# Nanobody replacements against a Gemmatimonadota oxidative damage protection protein

The starting design was a nanobody that lay across helices and loops of its target, the oxidative damage protection protein from Gemmatimonadota, mainly using CDR3 and CDR2. All structures and binding effects described here were computed rather than measured.

Target sequence: MEQSAEGRVSDSSTFDYRKSATVTPFECRRHPGEDRPALSAPPFKNDLGERIQRNICADCWKDWLTHQTVLMNHFGLDPRKKQSRDFLYEQLRAVLFDEGEVASVDTSQQGSIG

Starting nanobody: QVQLQESGGGLVQAGGSLRLSCAASGRTFSRYVMGWFRQAPGKEREFVAAVLPSGGITYYADSVKGRFTISRDNAKNTVFLQMNSLKPEDTAVYYCAGDQNPLHIEDEEEIEYWGKGTQVTVSS

The predicted pose of the binder on its target:
């Protein structure tokens, strides 16, 4: 008998949690007004990761990871070294959040890598 | 369910070679950074090598540079570690790892996928 399973399903239309809390629909800051998927989890377990998840769509994050590889190749960066990580975090903020100076890179290498 | 499964470990004499394989299942990881870590008895797990998604960019711990080579075959969803000129200090459990961000190499808590490990023992 299926009646008990159907009778126990809560109808969310009878209680609208939006009236009791502010809910902001996801919108990518780099593609305002476009219907783009959010990241399913923060890319870092810290405040920066949560900020990225709230503001940057999955497509932009994928593009950033590609650009990060270009930066690493162009500048010879080694992510095990603190100076390299600091530079990459600086570039992440500059590119995704307009916070700081974006480094110049040769786009011909990006094309040949992929 | 995503799984990473290492193979190729074993006992080898100092100066010898071994090749580890890490077969992935449950998803394609051609856009993942793949790597190897190792943990010797009584020590913390340490980075060994990583290869970026394109396969042309690699990183190595200083202790293995020139002796170990990481590579990947995206069509087979597999990553390899060729270990040459092995030393007793290389004795450890070797773990395959996968993540989308190379910055997580220095923050293992952020790494998305880990294998179960394979034992490498190098005798003198």
């Amino acid at each position: 008998m299926e009646q008990s399973a159907e009778g126990r399903v809560s109808d969310s239309s009878t209680f609208d949690y939006r009236k009791s809390a502010t809910v902001t629909p996801f919108e990518c800051r780099r593609h305002p007004g476009e219907d783009r998927p959010a990241l399913s989890a923060p890319p870092f377990k810290n405040d920066l990761g949560e900020r990225i998840q709230r503001n940057i769509c999955a497509d932009c994050w994928k593009d950033w990871l590609t650009h990060q590889t270009v930066l690493m190749n162009h500048f010879g960066l080694d992510p095990r070294k603190k100076q390299s990580r600091d530079f990459l975090y600086e570039q992440l903020r500059a590119v995704l959040f307009d916070e700081g100076e974006v480094a110049s890179v040769d786009t011909s290498q990006q094309g040949s890598i992929g | 369910q995503v799984q990473l499964q290492e193979s190729g470990g074993g006992l080898v004499q100092a100066g010898g070679s071994l090749r580890l394989s890490c077969a992935a299942s449950g998803r394609t990881f051609s856009r993942y950074v793949m790597g190897w870590f190792r943990q010797a008895p009584g020590k913390e797990r340490e980075f060994v090598a990583a290869v970026l998604p394109s396969g042309g960019i690699t990183y190595y711990a200083d202790s293995v540079k020139g002796r170990f080579t990481i590579s990947r075959d995206n069509a087979k969803n597999t990553v390899f570690l060729q270990m040459n000129s092995l030393k007793p200090e290389d004795t450890a459990v070797y773990y395959c790892a996968g993540d989308q961000n190379p910055l997580h190499i220095e923050d293992e808590e952020e790494i998305e996928y880990w294998g179960k490990g394979t034992q490498v023992t190098v005798s003198s």

Residues are numbered sequentially along each chain, not by an antibody scheme. In CDR3, L103 sat among target F44, Q68, R85, L88 and Y89, and N101 hydrogen-bonded to target Q68. Binder H104 and E110 bonded to the target backbone at P43 and K45, respectively. In CDR2, I57 met target N73, while Y59 lay against target M72, D78 and P79. Two pairs of positive charges sat close together: binder R31 with target K62, and binder K65 with target R80.

Each step modified the parent, meaning the best design up to that point.

## Step 1: R31→T and E108→D

R31→T in CDR1 and E108→D in CDR3 were together predicted to impair binding severely. R31 had rested against target K62 despite their like charges, and E108 had made no consistent contact. The variant could not be placed reliably on the target, so its contacts offered no explanation. The starting design remained the parent.

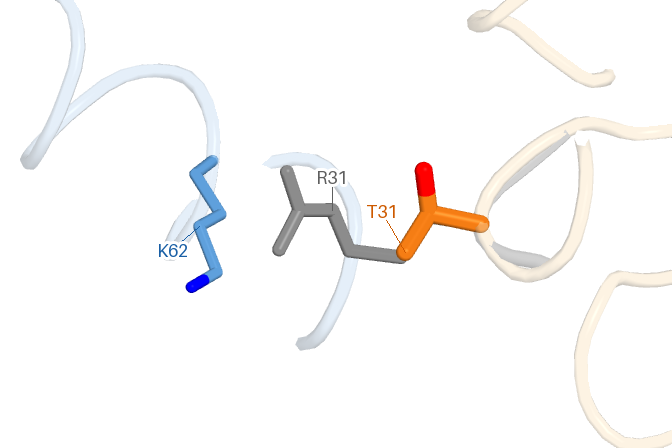
R31→T near target K62, with the variant overlaid on the parent's pose, the old side chain in gray, the new in orange and the target residue in blue. The close-ups each come from a single predicted structure, whose polar contacts are dashed; the description keeps to bonds found in a majority of the models.

## Step 2: I57→N and I105→L

Pairing I57→N in CDR2 with I105→L in CDR3 was predicted to improve binding. I57 had rested on target N73 and I105 on target R80. Afterwards, N57 only grazed target M72 and N73, and L105 hardly reached target P79. These lighter contacts did not explain the gain, and neither replacement could be credited alone. Both entered the new parent.

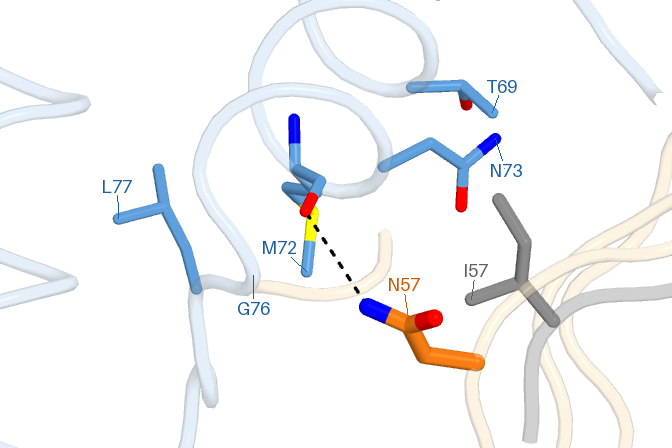
I57→N beside target M72, N73 and G76.

## Step 3: P53→F and Y59→W

The CDR2 replacements P53→F and Y59→W left predicted binding about the same. F53 settled against target T69, which proline had only brushed. W59 kept tyrosine's contacts with target M72, D78 and P79 but lost its hydrogen bond to the target L77 backbone, and binder L52 left target M72. Gains and losses may have cancelled. The parent was kept.

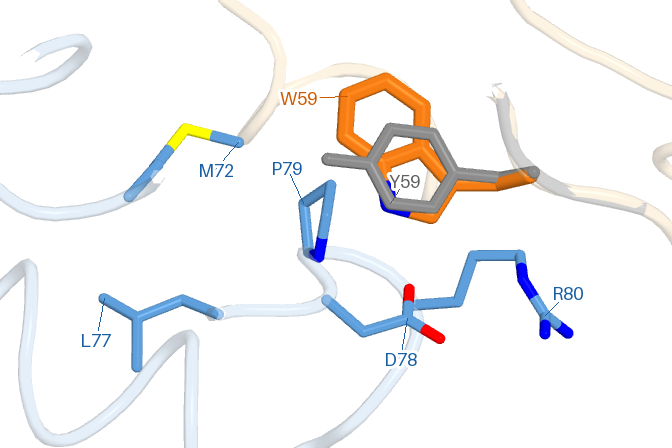
Y59→W among target M72, L77, D78, P79 and R80, with the parent overlaid on the new pose.

## Step 4: Q100→V and E110→Q

Predicted binding was essentially unchanged by Q100→V and E110→Q, both in CDR3. V100 made fuller contact with target L65, although binder H104 lost contact with target F44. Q110 behaved like the glutamate, lying against target F44 and K45 and bonding to the K45 backbone, which suggested that these contacts did not require a negative charge. Neither replacement was retained.

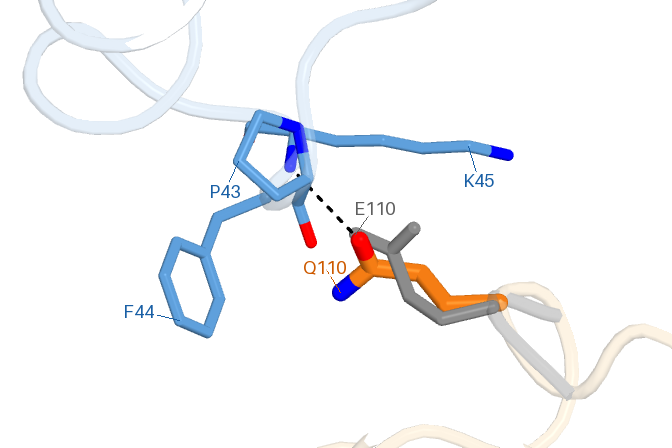
E110→Q beside target P43, F44 and K45.

## Step 5: N101→H and L103→W

Together, N101→H and L103→W in CDR3 were predicted to impair binding greatly. N101 had touched target L65 and bonded to Q68, whereas H101 lay against target F44 and W61. W103 kept most of leucine's neighbours and added a hydrogen bond to target Y89. Binder Q100 also gained bonds, but H104 lost its bond to the target P43 backbone. The larger rings probably rearranged CDR3 at a cost the new bonds could not repay. The parent stood.

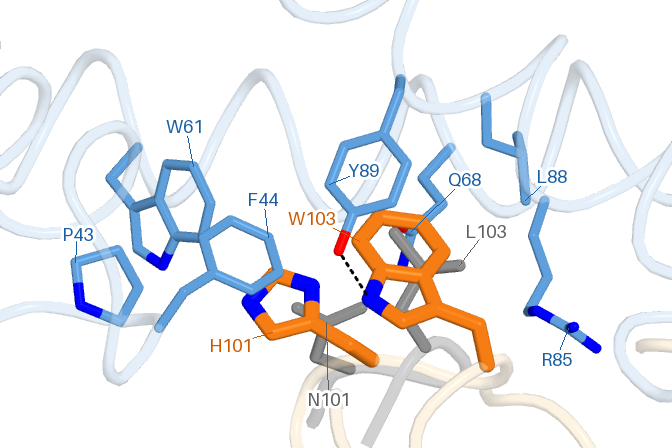
N101→H and L103→W among target F44, W61, Q68, L88 and Y89.

## Step 6: E106→L

On its own, E106→L in CDR3 was predicted to impair binding. The parent's glutamate lay against target R80 and R85 and formed a salt bridge with R85. Leucine touched both arginines but could not pair with their charge, and binder P102, L103 and H104 each lost a contact. This basic patch appeared to prefer an acidic partner, and E106 stayed.

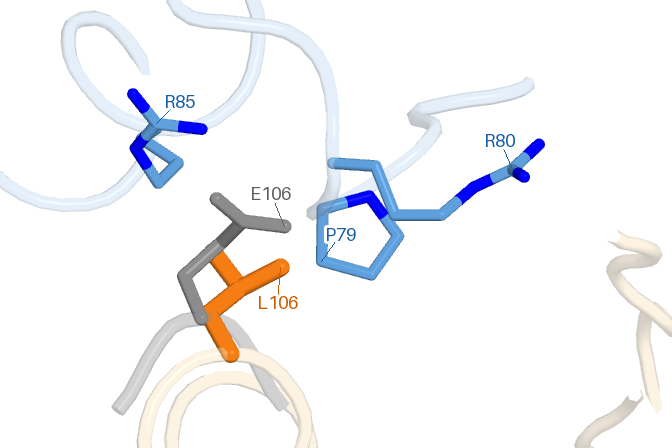
E106→L near target P79, R80 and R85.

## Step 7: V33→A and E106→L

Combining V33→A in CDR1 with E106→L was predicted to impair binding. Binder position 33 had no lasting target contact with either side chain. L106 now lay against target P79 and R80, again without the salt bridge to R85. The result was consistent with the cost of E106→L alone, and both replacements were dropped.

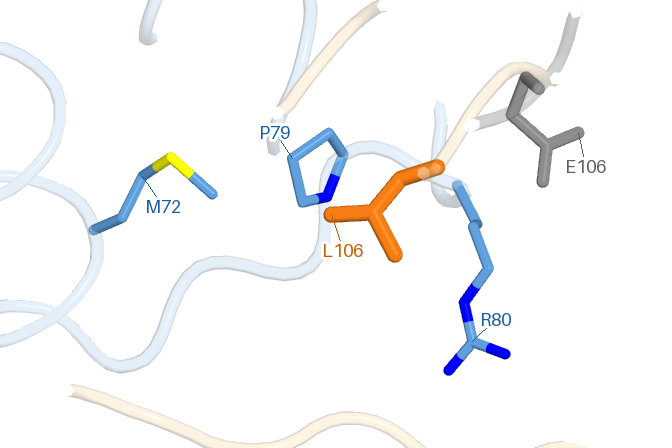
E106→L near target M72, P79 and R80, with the parent overlaid on the new pose.

## Step 8: L105→F

The CDR3 replacement L105→F was predicted to impair binding. Leucine had just reached target P79, while phenylalanine found no stable contact. So faint a lost contact explained little, though the ring may have been harder for the loop to accommodate. The parent kept L105.

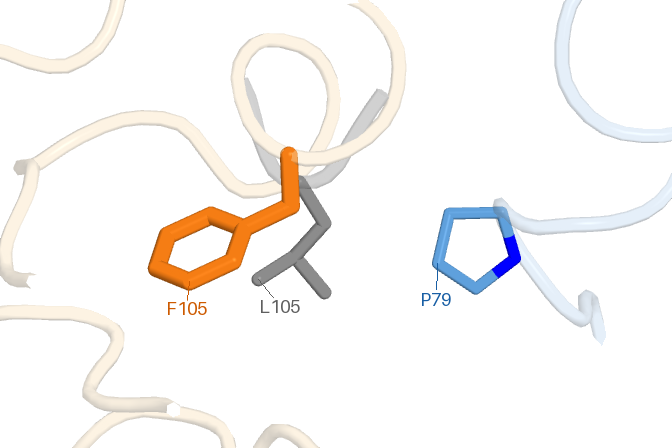
L105→F near target P79.

## Step 9: L52→I

L52→I in CDR2 made no appreciable difference to predicted binding. Both isomers rested against target M72, suggesting that this flexible, nonpolar methionine accepted either branching pattern. The parent was unchanged.

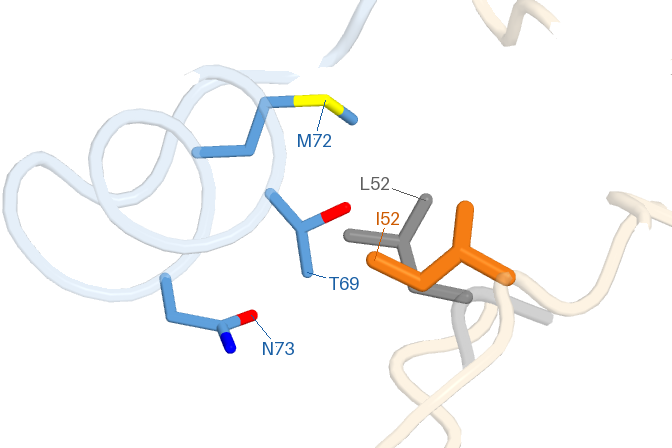
L52→I beside target T69, M72 and N73.

## Step 10: Y59→T

Shortening a CDR2 side chain with Y59→T was predicted to improve binding. Tyrosine had covered target M72, D78 and P79 and bonded to the L77 backbone. Threonine instead hydrogen-bonded to target D78 and touched R80.

The surroundings of target R80 changed too: it gained a salt bridge with binder E106, lost its bond to the binder Y60 backbone and was no longer close to binder K65. The smaller residue may have let this arginine find a more favorable charge environment. Binder R31 also gained a hydrogen bond to target T66. T59 was carried forward.

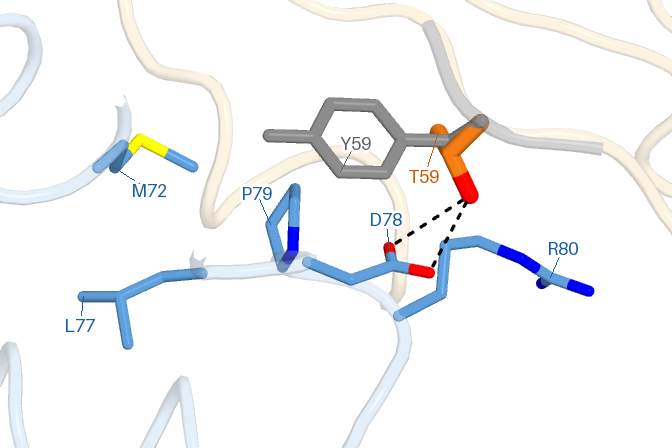
Y59→T among target M72, L77, D78, P79 and R80.

## Step 11: H104→S

H104→S in CDR3 was predicted to impair binding sharply. Histidine had bonded to the target P43 backbone while resting against F44. Serine kept neither interaction, and binder L103 lost contact with target Q68. Although serine can form hydrogen bonds, it was probably too short to reach this loop. H104 stayed.

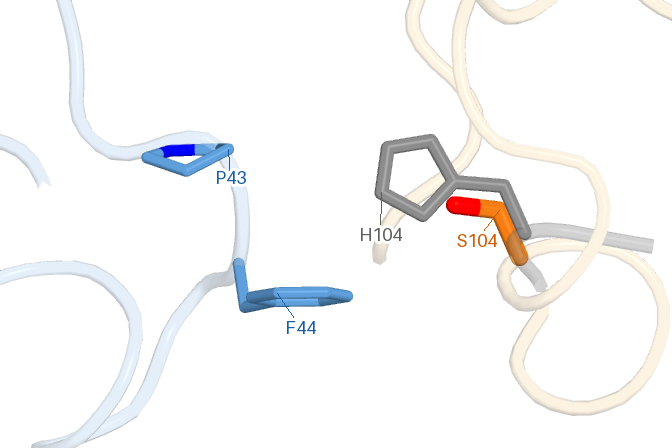
H104→S beside target P43 and F44.

## Step 12: R31→S and N101→M

A large impairment of binding was predicted for R31→S in CDR1 with N101→M in CDR3. S31 lost arginine's bond to target T66 and only skimmed T69. M101 gave up target L65 and the bond to Q68 for contacts with F44 and W61. The resemblance to H101 cast suspicion on position 101, though this pair did not isolate it. Both replacements were discarded.

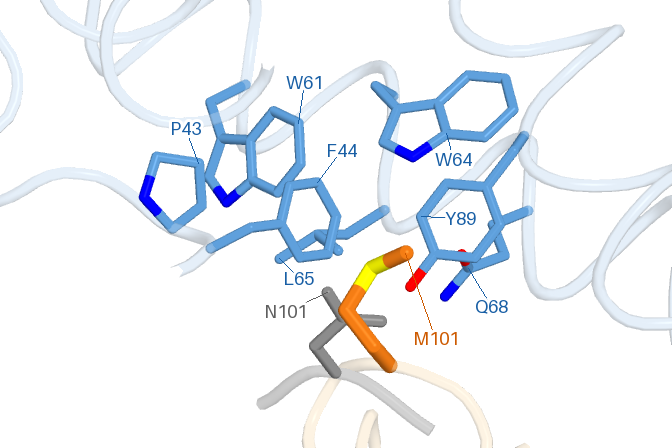
N101→M among target F44, W61, L65 and Q68.

## Step 13: N57→R and P102→A

N57→R in CDR2 and P102→A in CDR3 were jointly predicted to improve binding. Where asparagine had made only glancing contact, R57 lay along target N73 and G76 and bonded to the backbone of G76 and L77. Arginine's reach and hydrogen-bond donors suit exposed loop carbonyls.

A102 kept proline's contacts with target M72 and P79 and added a backbone hydrogen bond to target Q68, plausibly through the amide hydrogen that proline lacks. Elsewhere, binder Q100 gained contact with target L65, R31 lost its bond to target T66, and L103 left target Q68. Either replacement could have driven the gain, and both joined the parent.

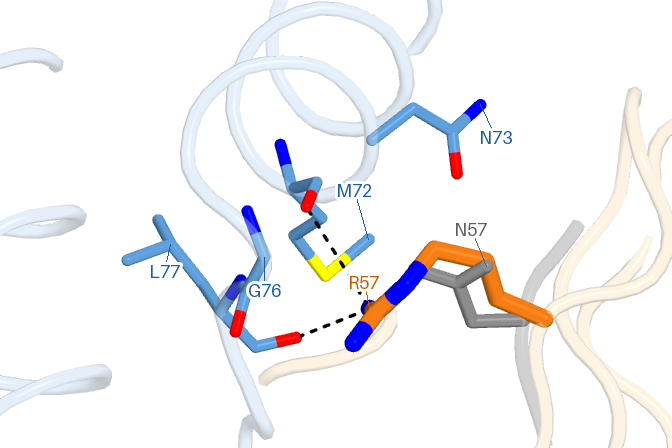
N57→R beside target M72, N73, G76 and L77.

## Step 14: T59→Y and A102→P

Restoring two starting residues, through T59→Y and A102→P, was predicted to impair binding. Y59 recovered its earlier contacts but lacked threonine's bond to target D78, and P102 lacked the backbone bond to target Q68. Binder R57 also lost its bond to target G76. The result agreed with the earlier preference for T59 but did not separate out the effect of position 102. The parent kept T59 and A102.

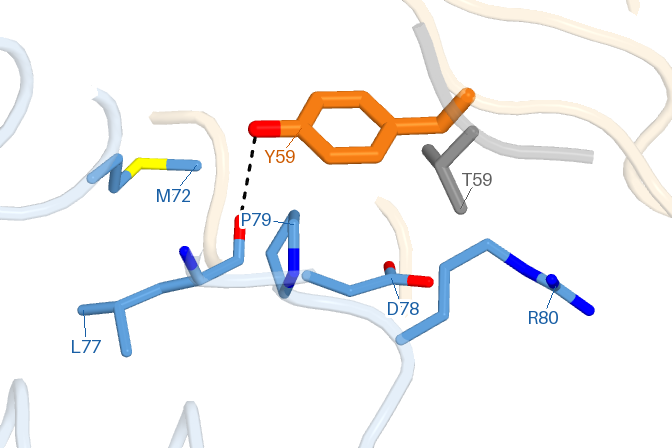
T59→Y among target M72, L77, D78, P79 and R80.

## Step 15: R31→T and L52→D

R31→T in CDR1, made alongside L52→D in CDR2, was predicted to impair binding severely. Position 31 had no persistent contact before or after. D52 lost leucine's contact with target M72, while binder R57 and T59 lost their bonds to target G76 and D78. A charge facing the nonpolar methionine may have unsettled CDR2, although a contribution from T31 could not be excluded. Neither was adopted.

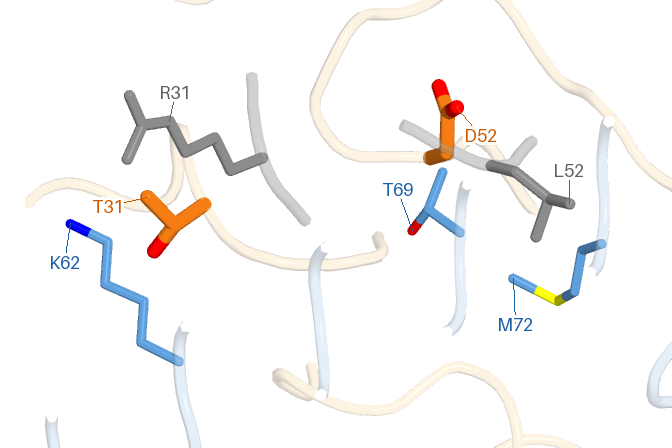
L52→D and R31→T with target K62, T69 and M72.

## Step 16: N101→L

The single CDR3 replacement N101→L was predicted to impair binding greatly. Leucine preserved the contacts with target F44 and L65 and added W61, but could not hydrogen-bond to Q68. Histidine and methionine had also lost that bond and reached target W61. With the position now isolated, the likeliest reading was that asparagine's polar link mattered more than added nonpolar contact. N101 was retained.

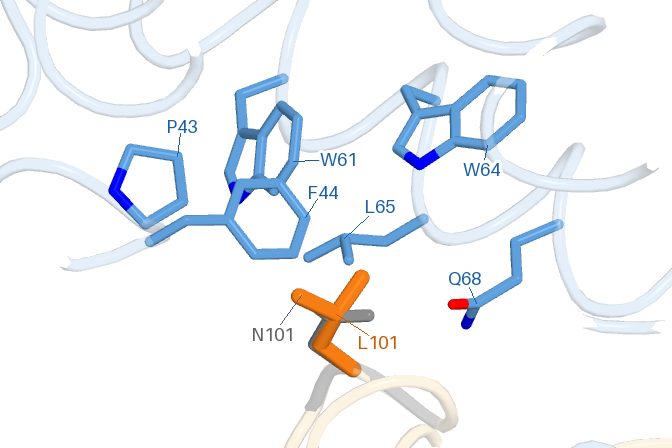
N101→L among target F44, W61, L65 and Q68.

## Step 17: H104→Y

Exchanging rings in CDR3 with H104→Y was predicted to impair binding markedly. No dependable bound arrangement emerged, so the fate of histidine's contacts with target P43 and F44 was unknown. Together with the serine result, this suggested a need for histidine's particular size and bonding geometry. The parent stood.

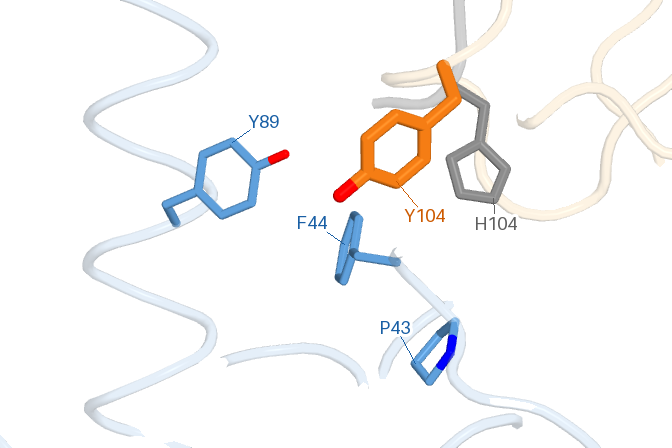
H104→Y near target P43, F44 and Y89, with the variant overlaid on the parent's pose.

## Step 18: L103→M

Binding was predicted to be impaired by L103→M in CDR3. Methionine kept the contacts with target F44, L88 and Y89 but lost R85. Branched leucine may have filled this largely hydrophobic site better than the more flexible chain. L103 stayed.

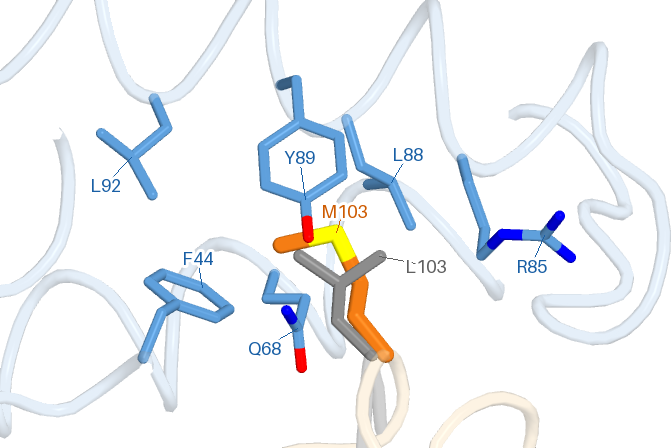
L103→M among target F44, R85, L88 and Y89.

## The resulting design: I57→R, Y59→T, P102→A and I105→L

The best design was the parent formed in step 13. It was predicted to bind far better than the starting nanobody, and its interface was modelled with confidence.

Final nanobody: QVQLQESGGGLVQAGGSLRLSCAASGRTFSRYVMGWFRQAPGKEREFVAAVLPSGGRTTYADSVKGRFTISRDNAKNTVFLQMNSLKPEDTAVYYCAGDQNALHLEDEEEIEYWGKGTQVTVSS

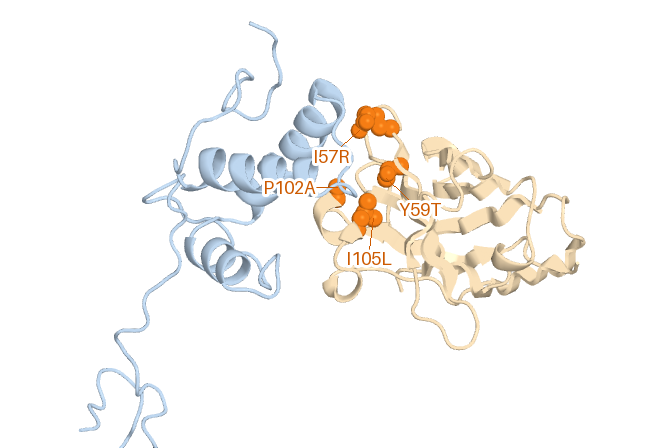
The whole final complex, with the target in pale blue, the binder in pale orange and side chains that differ from the start as orange spheres.

## What the predictions favor against this target

In CDR3, the predictions favored asparagine at 101 to bond to target Q68, leucine at 103 to fit among target F44, L88 and Y89, and histidine at 104 to reach the target P43 backbone. They also favored an acidic residue at 106, facing target R80 and R85. Binder position 110 held the target K45 backbone as either glutamate or glutamine.

In CDR2, they favored a branched nonpolar residue at 52 against target M72, and small, polar threonine at 59 beside target D78 and R80. Binder R57 and A102 were favored as a pair, adding bonds to the target G76–L77 backbone and to Q68. L105 was also adopted in a pair, so its own benefit remained uncertain.

The predictions argued against trading the polar links at binder positions 101 and 106 for hydrophobic contact, and against serine or tyrosine at 104, methionine at 103 and phenylalanine at 105. Aspartate at 52 or 108, tryptophan at 103 and replacements of R31 also warranted caution, although each appeared only alongside another change.